# Fitting a nanobody to a bacterial cupin

A phenylalanine sits on a loop near the end of our target, a bacterial cupin type-2 domain-containing protein. The starting binder, a 114-residue nanobody, rests aromatic side chains against it and reaches across the neighbouring strands.

Target sequence: MQFSCQEVNHCMIHFNDSERPFKEGDCGPKYLGSDSHSEWGVLVLKPGQGSRLYGRHFHKVVAETFYILEGSVHFWIEGKEFEGRVGDIVTVEPHEKHWLENRGDGDFRAVFIKVPFDPTDRHPF

Starting nanobody: DVQLQESGGGLVQAGGSLRLSCAASGSIDSLYDIGWWRQAPGKEREFVARIILGGRIILADSVKGRFTISIDSAENTLALQMNRLKPEDTAVYYCFATDGGYYWGQGTQVTVSS

Structure prediction before any mutation:
């Protein structure tokens, strides 16, 4: 693990997301930062990819917001379904079960933001 | 997957010091937030100290000025230097890391006697 700012609590951070790896391969979530209150990154889904079968979850205290930058994605949130497109903002509130699936022909890309930061708050269903 | 192993816990008198260490192994390249959390009996696990992407350090208010967090990148270890310990610091201390998956060590007991 490498960090560039020698433990200085107020250092400015500047990097391009291409400098950070995805957790696996070249798609899925890429977490790009966190602070005392939140964590955030980008989500990339290739055609046919999603969290419908193996990544369905909900939070008890965390709200998760998606800001869609590229492509489209199918949302399922508490039984309601709709298509997200470029420019859409979607916030999943605490206790809302959800999954996403890219049903289009191109890559889907969104910023995601999770508030508050709570690493104990992910519950599968 | 990432595996985390803590060491360095023990019993210490109030005012004393301890140094905790956490060895990380596995797929660590995508980690972006690493740190120490603690849990006192009957309480929820709470954050103590974190190093986030870019090297920024975040400390809980209750330990600011007393605890120091650091990384040895060559050894893939995270350390927590705890000075001027108080009985209120008594807890199980957990090493934590995330790449979107959440990885926890098994914990190390720190007991501060008055």
């Amino acid at each position: 693990m490498q960090f560039s700012c020698q433990e200085v609590n107020h250092c400015m951070i500047h990097f391009n997301d291409s400098e950070r790896p995805f957790k696996e391969g070249d798609c899925g979530p890429k977490y790009l930062g966190s602070d005392s209150h939140s964590e955030w990154g980008v989500l990339v889904l290739k055609p046919g990819q999603g969290s419908r079968l193996y990544g369905r979850h909900f939070h008890k205290v965390v709200a998760e917001t998606f800001y869609i930058l590229e492509g489209s994605v199918h949302f399922w949130i508490e039984g309601k379904e709709f298509e997200g497109r470029v420019g859409d903002i979607v916030t999943v509130e605490p206790h809302e079960k959800h999954w996403l699936e890219n049903r289009g022909d191109g890559d889907f890309r969104a910023v995601f933001i999770k508030v508050p930061f709570d690493p104990t708050d992910r519950h599968p269903f | 997957d990432v595996q985390l192993q803590e060491s360095g816990g023990g019993l210490v008198q109030a005012g004393g010091s301890l140094r905790l260490s956490c060895a990380a192994s596995g797929s660590i390249d995508s980690l972006y937030d690493i740190g120490w959390w603690r849990q006192a009996p009957g309480k929820e696990r709470e954050f103590v100290a974190r190093i986030i992407l870019g090297g920024r350090i975040i400390l809980a208010d209750s330990v600011k000025g007393r605890f120091t967090i650091s990384i040895d990148s060559a050894e893939n270890t995270l350390a927590l230097q705890m000075n001027r310990l108080k009985p209120e610091d008594t807890a199980v201390y957990y090493c934590f890391a995330t790449d979107g998956g959440y990885y926890w060590g098994q914990g190390t007991q720190v007991t501060v006697s008055s």

All structures and binding outcomes here are computed rather than measured. Numbering runs sequentially along each chain, not by an antibody scheme. Each mutant is built on, and compared with, the best design so far: the incumbent.

## 1. L to F at position 31, Y to F at position 103

The backbone of L31, in CDR1, hydrogen bonds to target R20, while Y103 in CDR3 grazes target K23. Do phenylalanines here improve complementarity?

Prediction: No, binding is about unchanged.

Neither ring makes a lasting contact. The pose shifts, and binder Y32 loses its hydrogen bond to target E39, but new packing elsewhere may compensate. The starting design remains the incumbent.

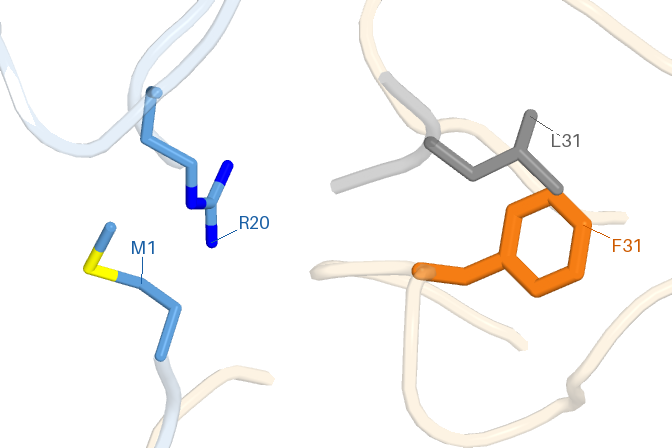
L to F at position 31, with the old side chain gray, the new one orange, and target M1 and R20 blue. Each close-up shows one of several predicted models, with close polar atoms joined by dashes; the text goes by what most predictions agree on, which may be fewer bonds.

## 2. I to F at position 51, G to R at position 54

In CDR2, I51 rests against target F3, which G54 only brushes. Is enlarging both a gain, a loss or a wash?

Prediction: A loss.

No reliable binding pose emerges. Crowding near target F3 is plausible, though either change could be responsible.

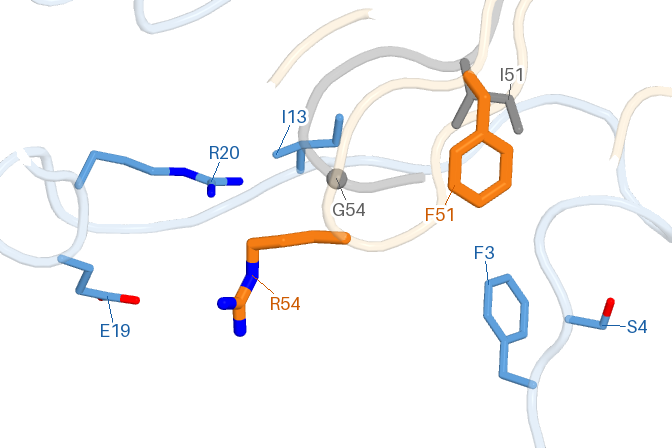
I to F at position 51 and G to R at position 54, near target F3, I13 and R20.

## 3. G to D at position 55, I to T at position 57

Further along CDR2, G55 lightly touches target F3 and C5, and I57 skims target N9. Would this more polar pair make binding worse or better?

Prediction: Worse.

The mutant cannot be placed confidently. The loop may need glycine's flexibility or isoleucine's bulk, but such light contacts don't settle it.

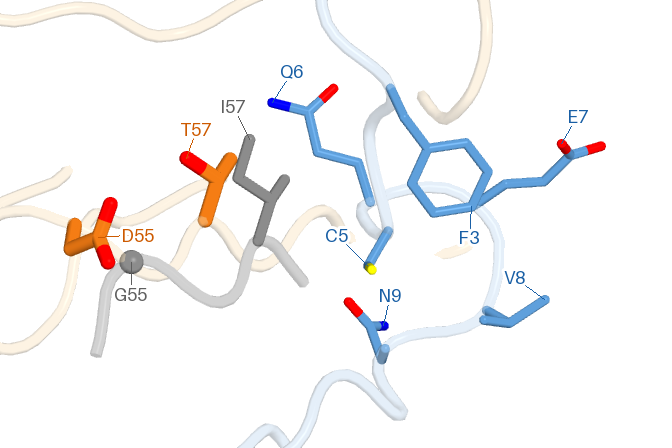
G to D at position 55 and I to T at position 57, near target F3, C5 and N9.

## 4. D to F at position 33

D33 in CDR1 hydrogen bonds to S34 on a target strand. Does phenylalanine weaken or strengthen binding?

Prediction: It weakens binding.

The pose becomes uncertain, probably because a bulky nonpolar ring cannot replace aspartate as the serine's partner.

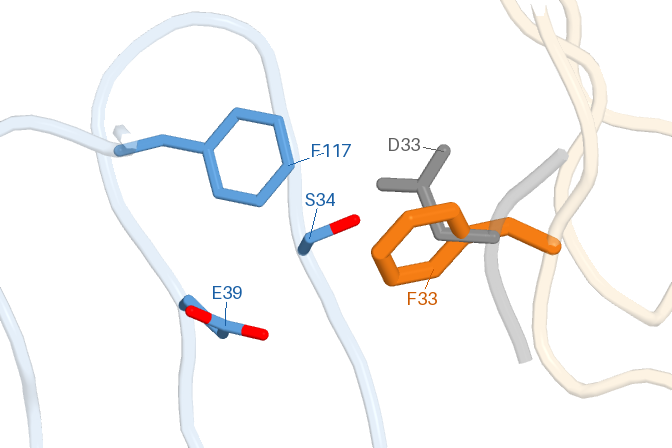
D to F at position 33, with target S34, E39 and F117.

## 5. Y to D at position 32

Y32 in CDR1 lies against target Y31 and G33 and hydrogen bonds to target E39. What would you expect from aspartate?

Prediction: Expect weaker binding, likely.

No convincing complex forms. Aspartate gives up the ring's packing surface and may also repel target E39.

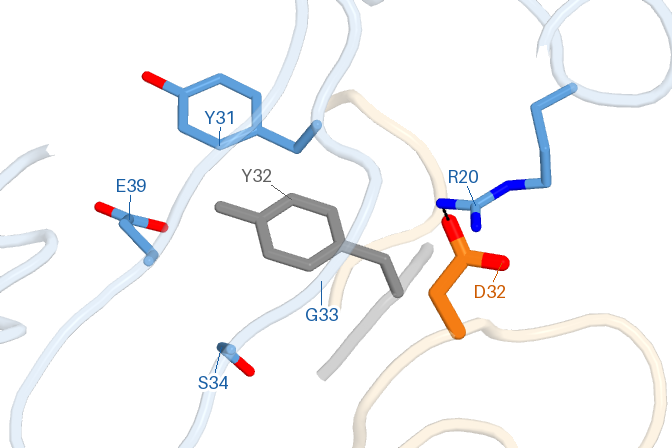
Y to D at position 32, with target Y31, G33 and E39.

## 6. D to Q at position 33, G to L at position 54

Binder D33 hydrogen bonds to target S34, and G54 just reaches target F3. What do glutamine and leucine do to binding?

Prediction: They weaken it.

There is no dependable pose. Glutamine can still hydrogen bond, but may be too long here, and its effect can't be separated from leucine's.

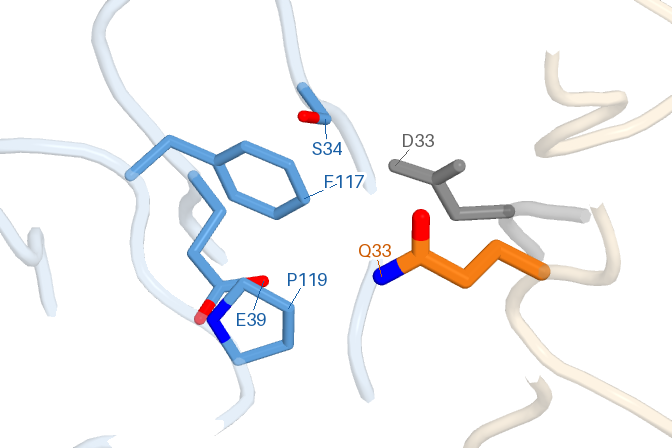
D to Q at position 33, with target S34, E39 and F117.

## 7. I to L at position 57

I57 in CDR2 makes only glancing contact with target N9. Does leucine improve complementarity?

Prediction: No, binding is essentially unchanged.

L57 settles against target E7, apparently trading one peripheral contact for another. The change is not kept.

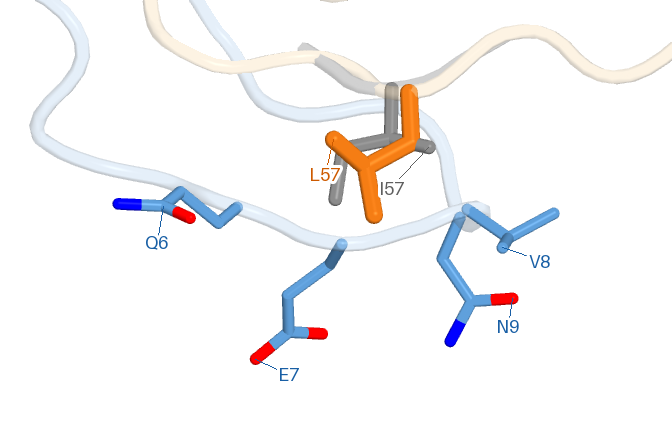
I to L at position 57, beside target E7 and N9.

## 8. Y to F at position 102

Y102 in CDR3 hydrogen bonds to target E39 and leans on target P119. Is removing its hydroxyl a gain, a loss or a wash?

Prediction: A loss.

The pose is no longer well defined. Since the ring remains, the missing bond to target E39 is the likely cause.

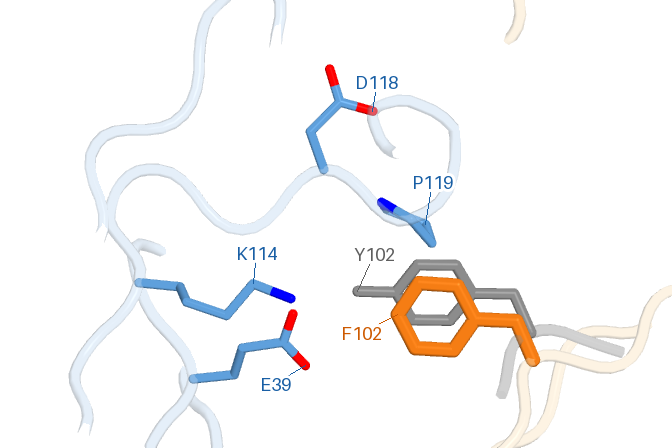
Y to F at position 102, laid onto the incumbent's pose near target E39 and P119.

## 9. I to M at position 51

I51 in CDR2 contacts target F3. Would flexible methionine make binding worse or better?

Prediction: Neither better nor worse.

M51 has no persistent partner, while the backbone of binder D29 gains a hydrogen bond to target R20. These may cancel out, and the incumbent stays.

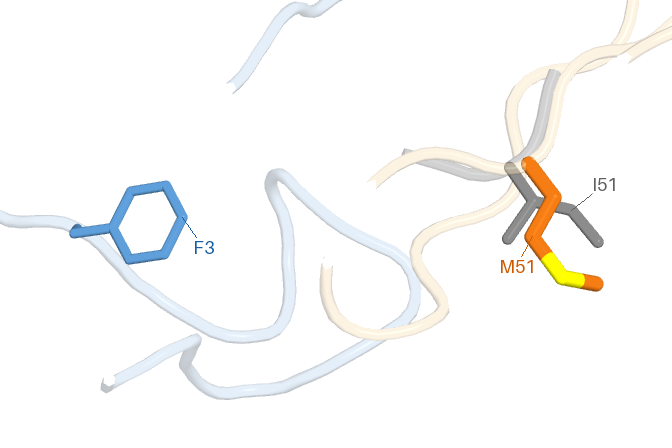
I to M at position 51, beside target F3.

## 10. R to K at position 50, G to V at position 100

R50 in CDR2 hydrogen bonds to the target's S34 and D35 backbone, and lies against target F117. G100 in CDR3 grazes target Y31. Do these changes weaken or strengthen binding?

Prediction: They weaken it.

No trustworthy pose appears. Lysine's shorter reach, valine's bulk, or both could be responsible.

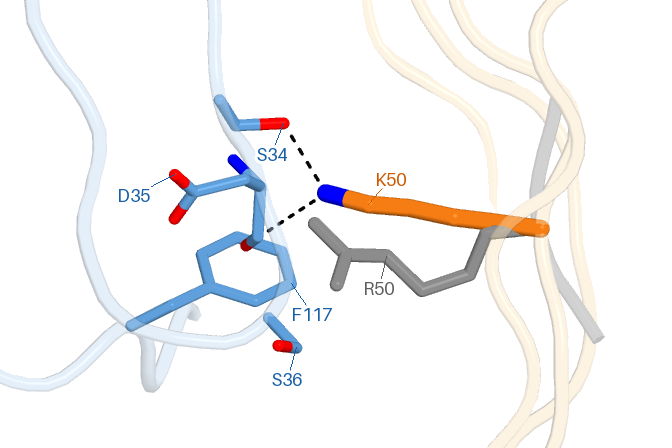
R to K at position 50, with target S34, D35 and F117.

## 11. T to M at position 98

T98 in CDR3 has no consistent contact with the target. What would you expect from methionine?

Prediction: Expect stronger binding, probably.

M98 reaches target Y31 and G33, plausibly filling space above the glycine that threonine cannot. The pose shifts: binder Y32 gains packing against target L32 but loses its bond to target E39, and binder L31 and L53 release target R20. This mutant becomes the incumbent.

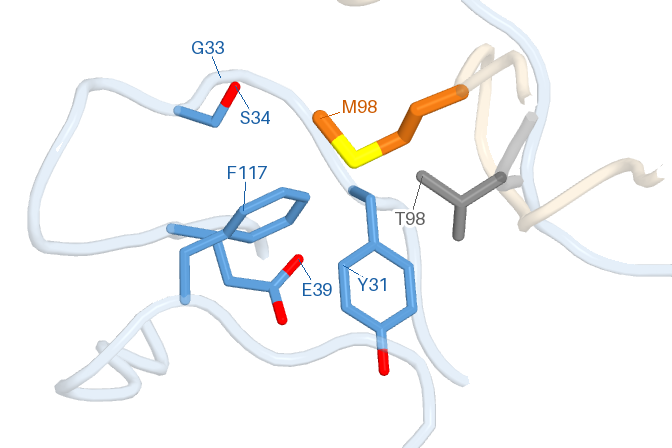
T to M at position 98, with target Y31 and G33.

## 12. L to R at position 53

L53 in CDR2 now sits against the target's hydrophobic I13 and F15. What does arginine do to binding?

Prediction: It strengthens binding.

R53 keeps contact with target I13, which binder Y32 now also touches, but brings its positive charge close to target R20. The contacts don't readily explain the gain. R53 joins M98 in the incumbent.

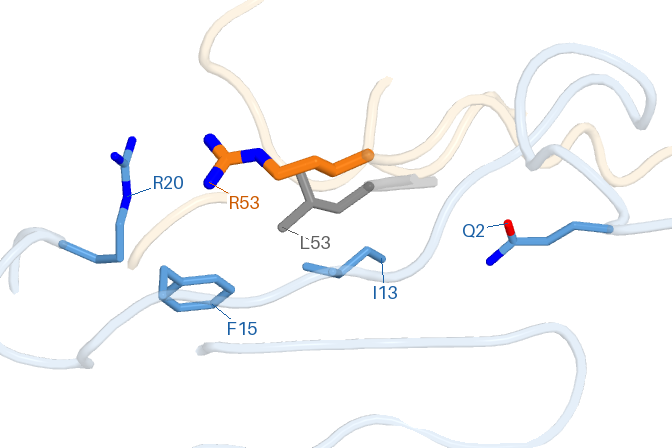
L to R at position 53, with target I13, F15 and R20.

## 13. G to P at position 54, F to M at position 96

Binder G54 now shares a backbone hydrogen bond with target C11, while F96 in CDR3 presses on target F117 and P119. Do proline and methionine improve complementarity?

Prediction: Yes, binding improves.

P54 nestles among target F3, C11 and I13, while M96 makes no stable contact. Binder D99 and Y103 gain packing against target P21 and K23, respectively, though other contacts lapse. Proline's compact ring may suit its hydrophobic patch, but neither change is tested alone. Both carry forward.

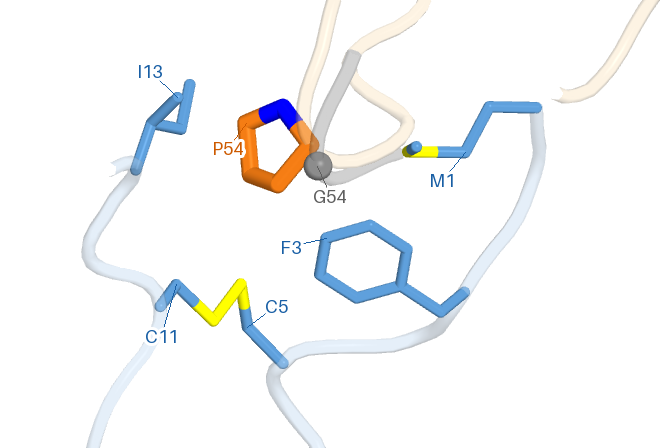
G to P at position 54, with target F3, C11 and I13.

## 14. R to K at position 50

Binder R50 still links target S34, D35 and F117. Is lysine on its own a gain, a loss or a wash?

Prediction: A large loss.

The nanobody finds no reliable pose despite keeping the charge. The site seems to need arginine's reach and its flat, hydrogen-bonding guanidinium group.

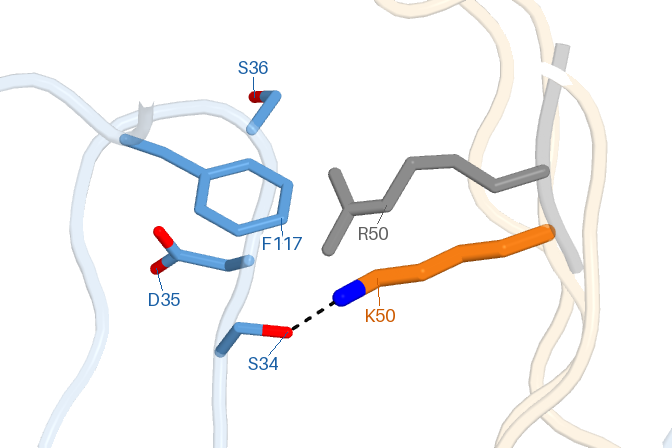
R to K at position 50, with target S34, D35, S36 and F117.

## 15. D to Y at position 29, D to G at position 99

D29 in CDR1 has no regular target partner. D99 in CDR3 forms a salt bridge with target R20 and touches target P21. Would replacing both make binding worse or better?

Prediction: Much worse.

Y29 finds no partner either, and G99 merely brushes target P21. Binder Y32, P54 and M98 also lose some packing. The missing salt bridge is a likely contributor, although this pair doesn't isolate it.

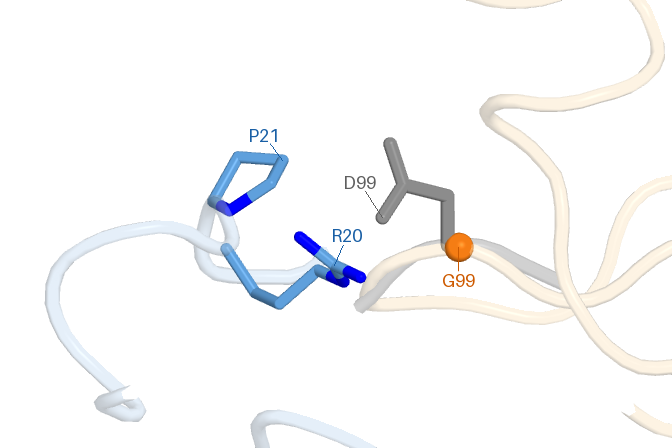
D to G at position 99, with target R20 and P21.

## 16. D to P at position 33

Binder D33 still hydrogen bonds to target S34. Does proline weaken or strengthen binding?

Prediction: It weakens binding sharply.

P33 hardly reaches target S34, and binder R50 loses its own bond to that serine. New contacts elsewhere don't compensate, suggesting that the binder's D33 and R50 work as one polar network.

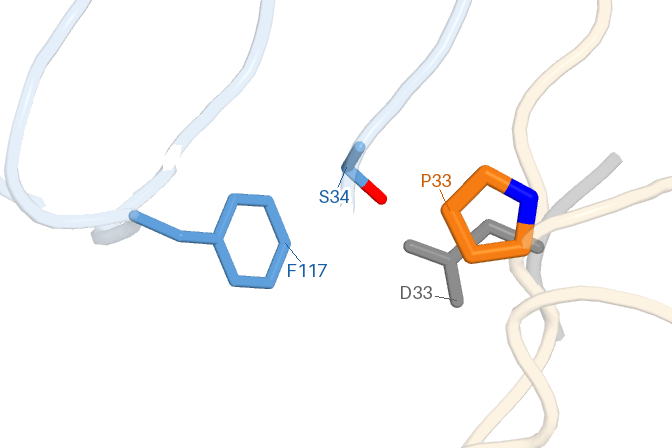
D to P at position 33, with target S34 and F117.

## 17. Y to T at position 32

Binder Y32 now spreads over target F15, L32, G33 and S34. What would you expect from threonine?

Prediction: Expect much weaker binding.

T32 only skims target R20, L32 and G33. Like aspartate earlier, it is probably too small to cover the strand.

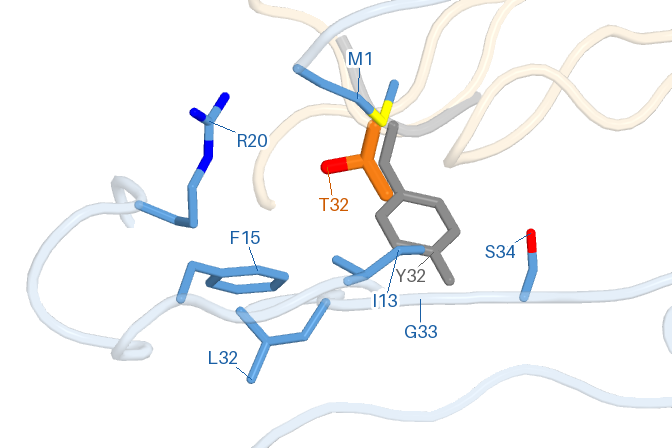
Y to T at position 32, with target F15, R20, L32, G33 and S34.

## 18. P to F at position 54

Binder P54 fits against target F3, C11 and I13. What does a larger, aromatic ring do to binding?

Prediction: It weakens binding.

F54 retains contact only with target F3. Compact shape or backbone geometry appears to matter more here than hydrophobic bulk.

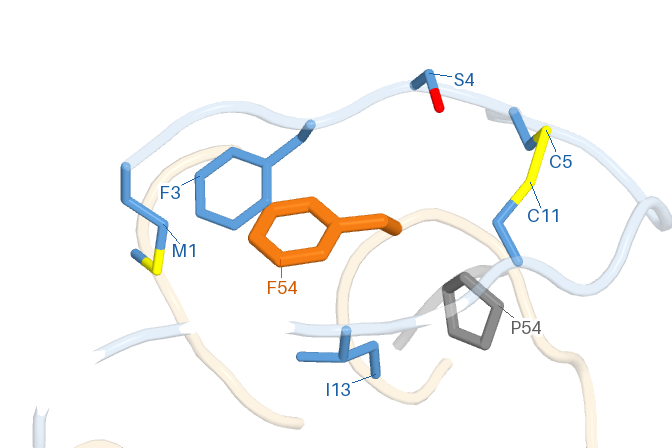
P to F at position 54, with target F3, C11 and I13.

## 19. G to I at position 100

G100 in CDR3 now hydrogen bonds to target Y31, backbone to backbone. Does isoleucine improve complementarity?

Prediction: No, binding worsens greatly.

No clear pose survives. A branched side chain may obstruct the backbones' close approach or distort the loop, which also fits the earlier mutant containing valine here.

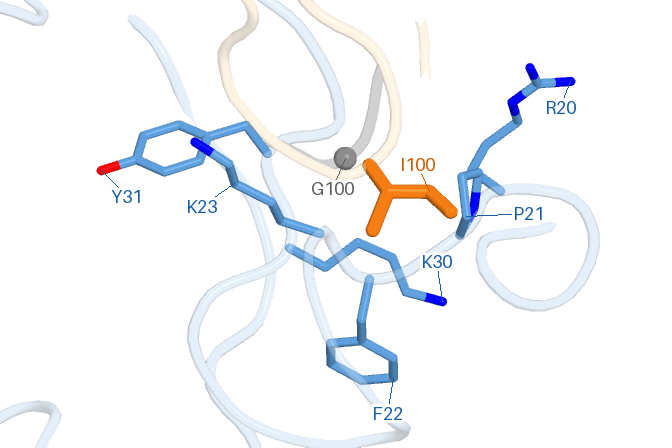
G to I at position 100, laid onto the incumbent's pose near target K23, K30 and Y31.

## What this target wants

The best design is mutant 13, combining L to R at position 53, G to P at position 54, F to M at position 96 and T to M at position 98. It is predicted to bind far better than the starting nanobody, with moderate confidence in the modelled interface.

Final sequence: DVQLQESGGGLVQAGGSLRLSCAASGSIDSLYDIGWWRQAPGKEREFVARIIRPGRIILADSVKGRFTISIDSAENTLALQMNRLKPEDTAVYYCMAMDGGYYWGQGTQVTVSS

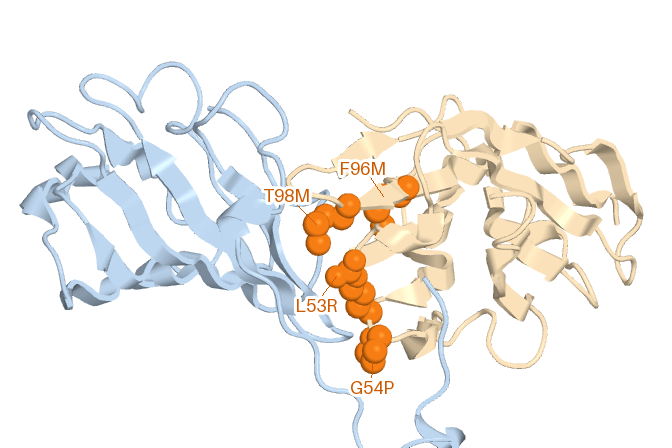
The final complex, with the target pale blue, the binder pale orange and the changed side chains as orange spheres.

The predictions favor a precise polar core: binder D33 and R50 holding target S34, and the hydroxyl of binder Y102 meeting target E39. Beside it, they favor broad packing over the strand around target G33, supplied by the binder's aromatic Y32 and long, flexible M98. Binder W37, never varied, covers target F117 and P119.

In the binder's loops, glycine is favored at position 100 for its backbone approach to target Y31. Compact proline at 54 and acidic aspartate at 99 also look useful, though both lean on evidence from paired changes. Arginine at 53 is favored for unclear reasons, and positions 51 and 57 tolerate conservative hydrophobic swaps.

The predictions argue against shrinking binder Y32, putting bulky side chains at positions 54 or 100, or disturbing the polar core, even with changes as mild as arginine to lysine or tyrosine to phenylalanine.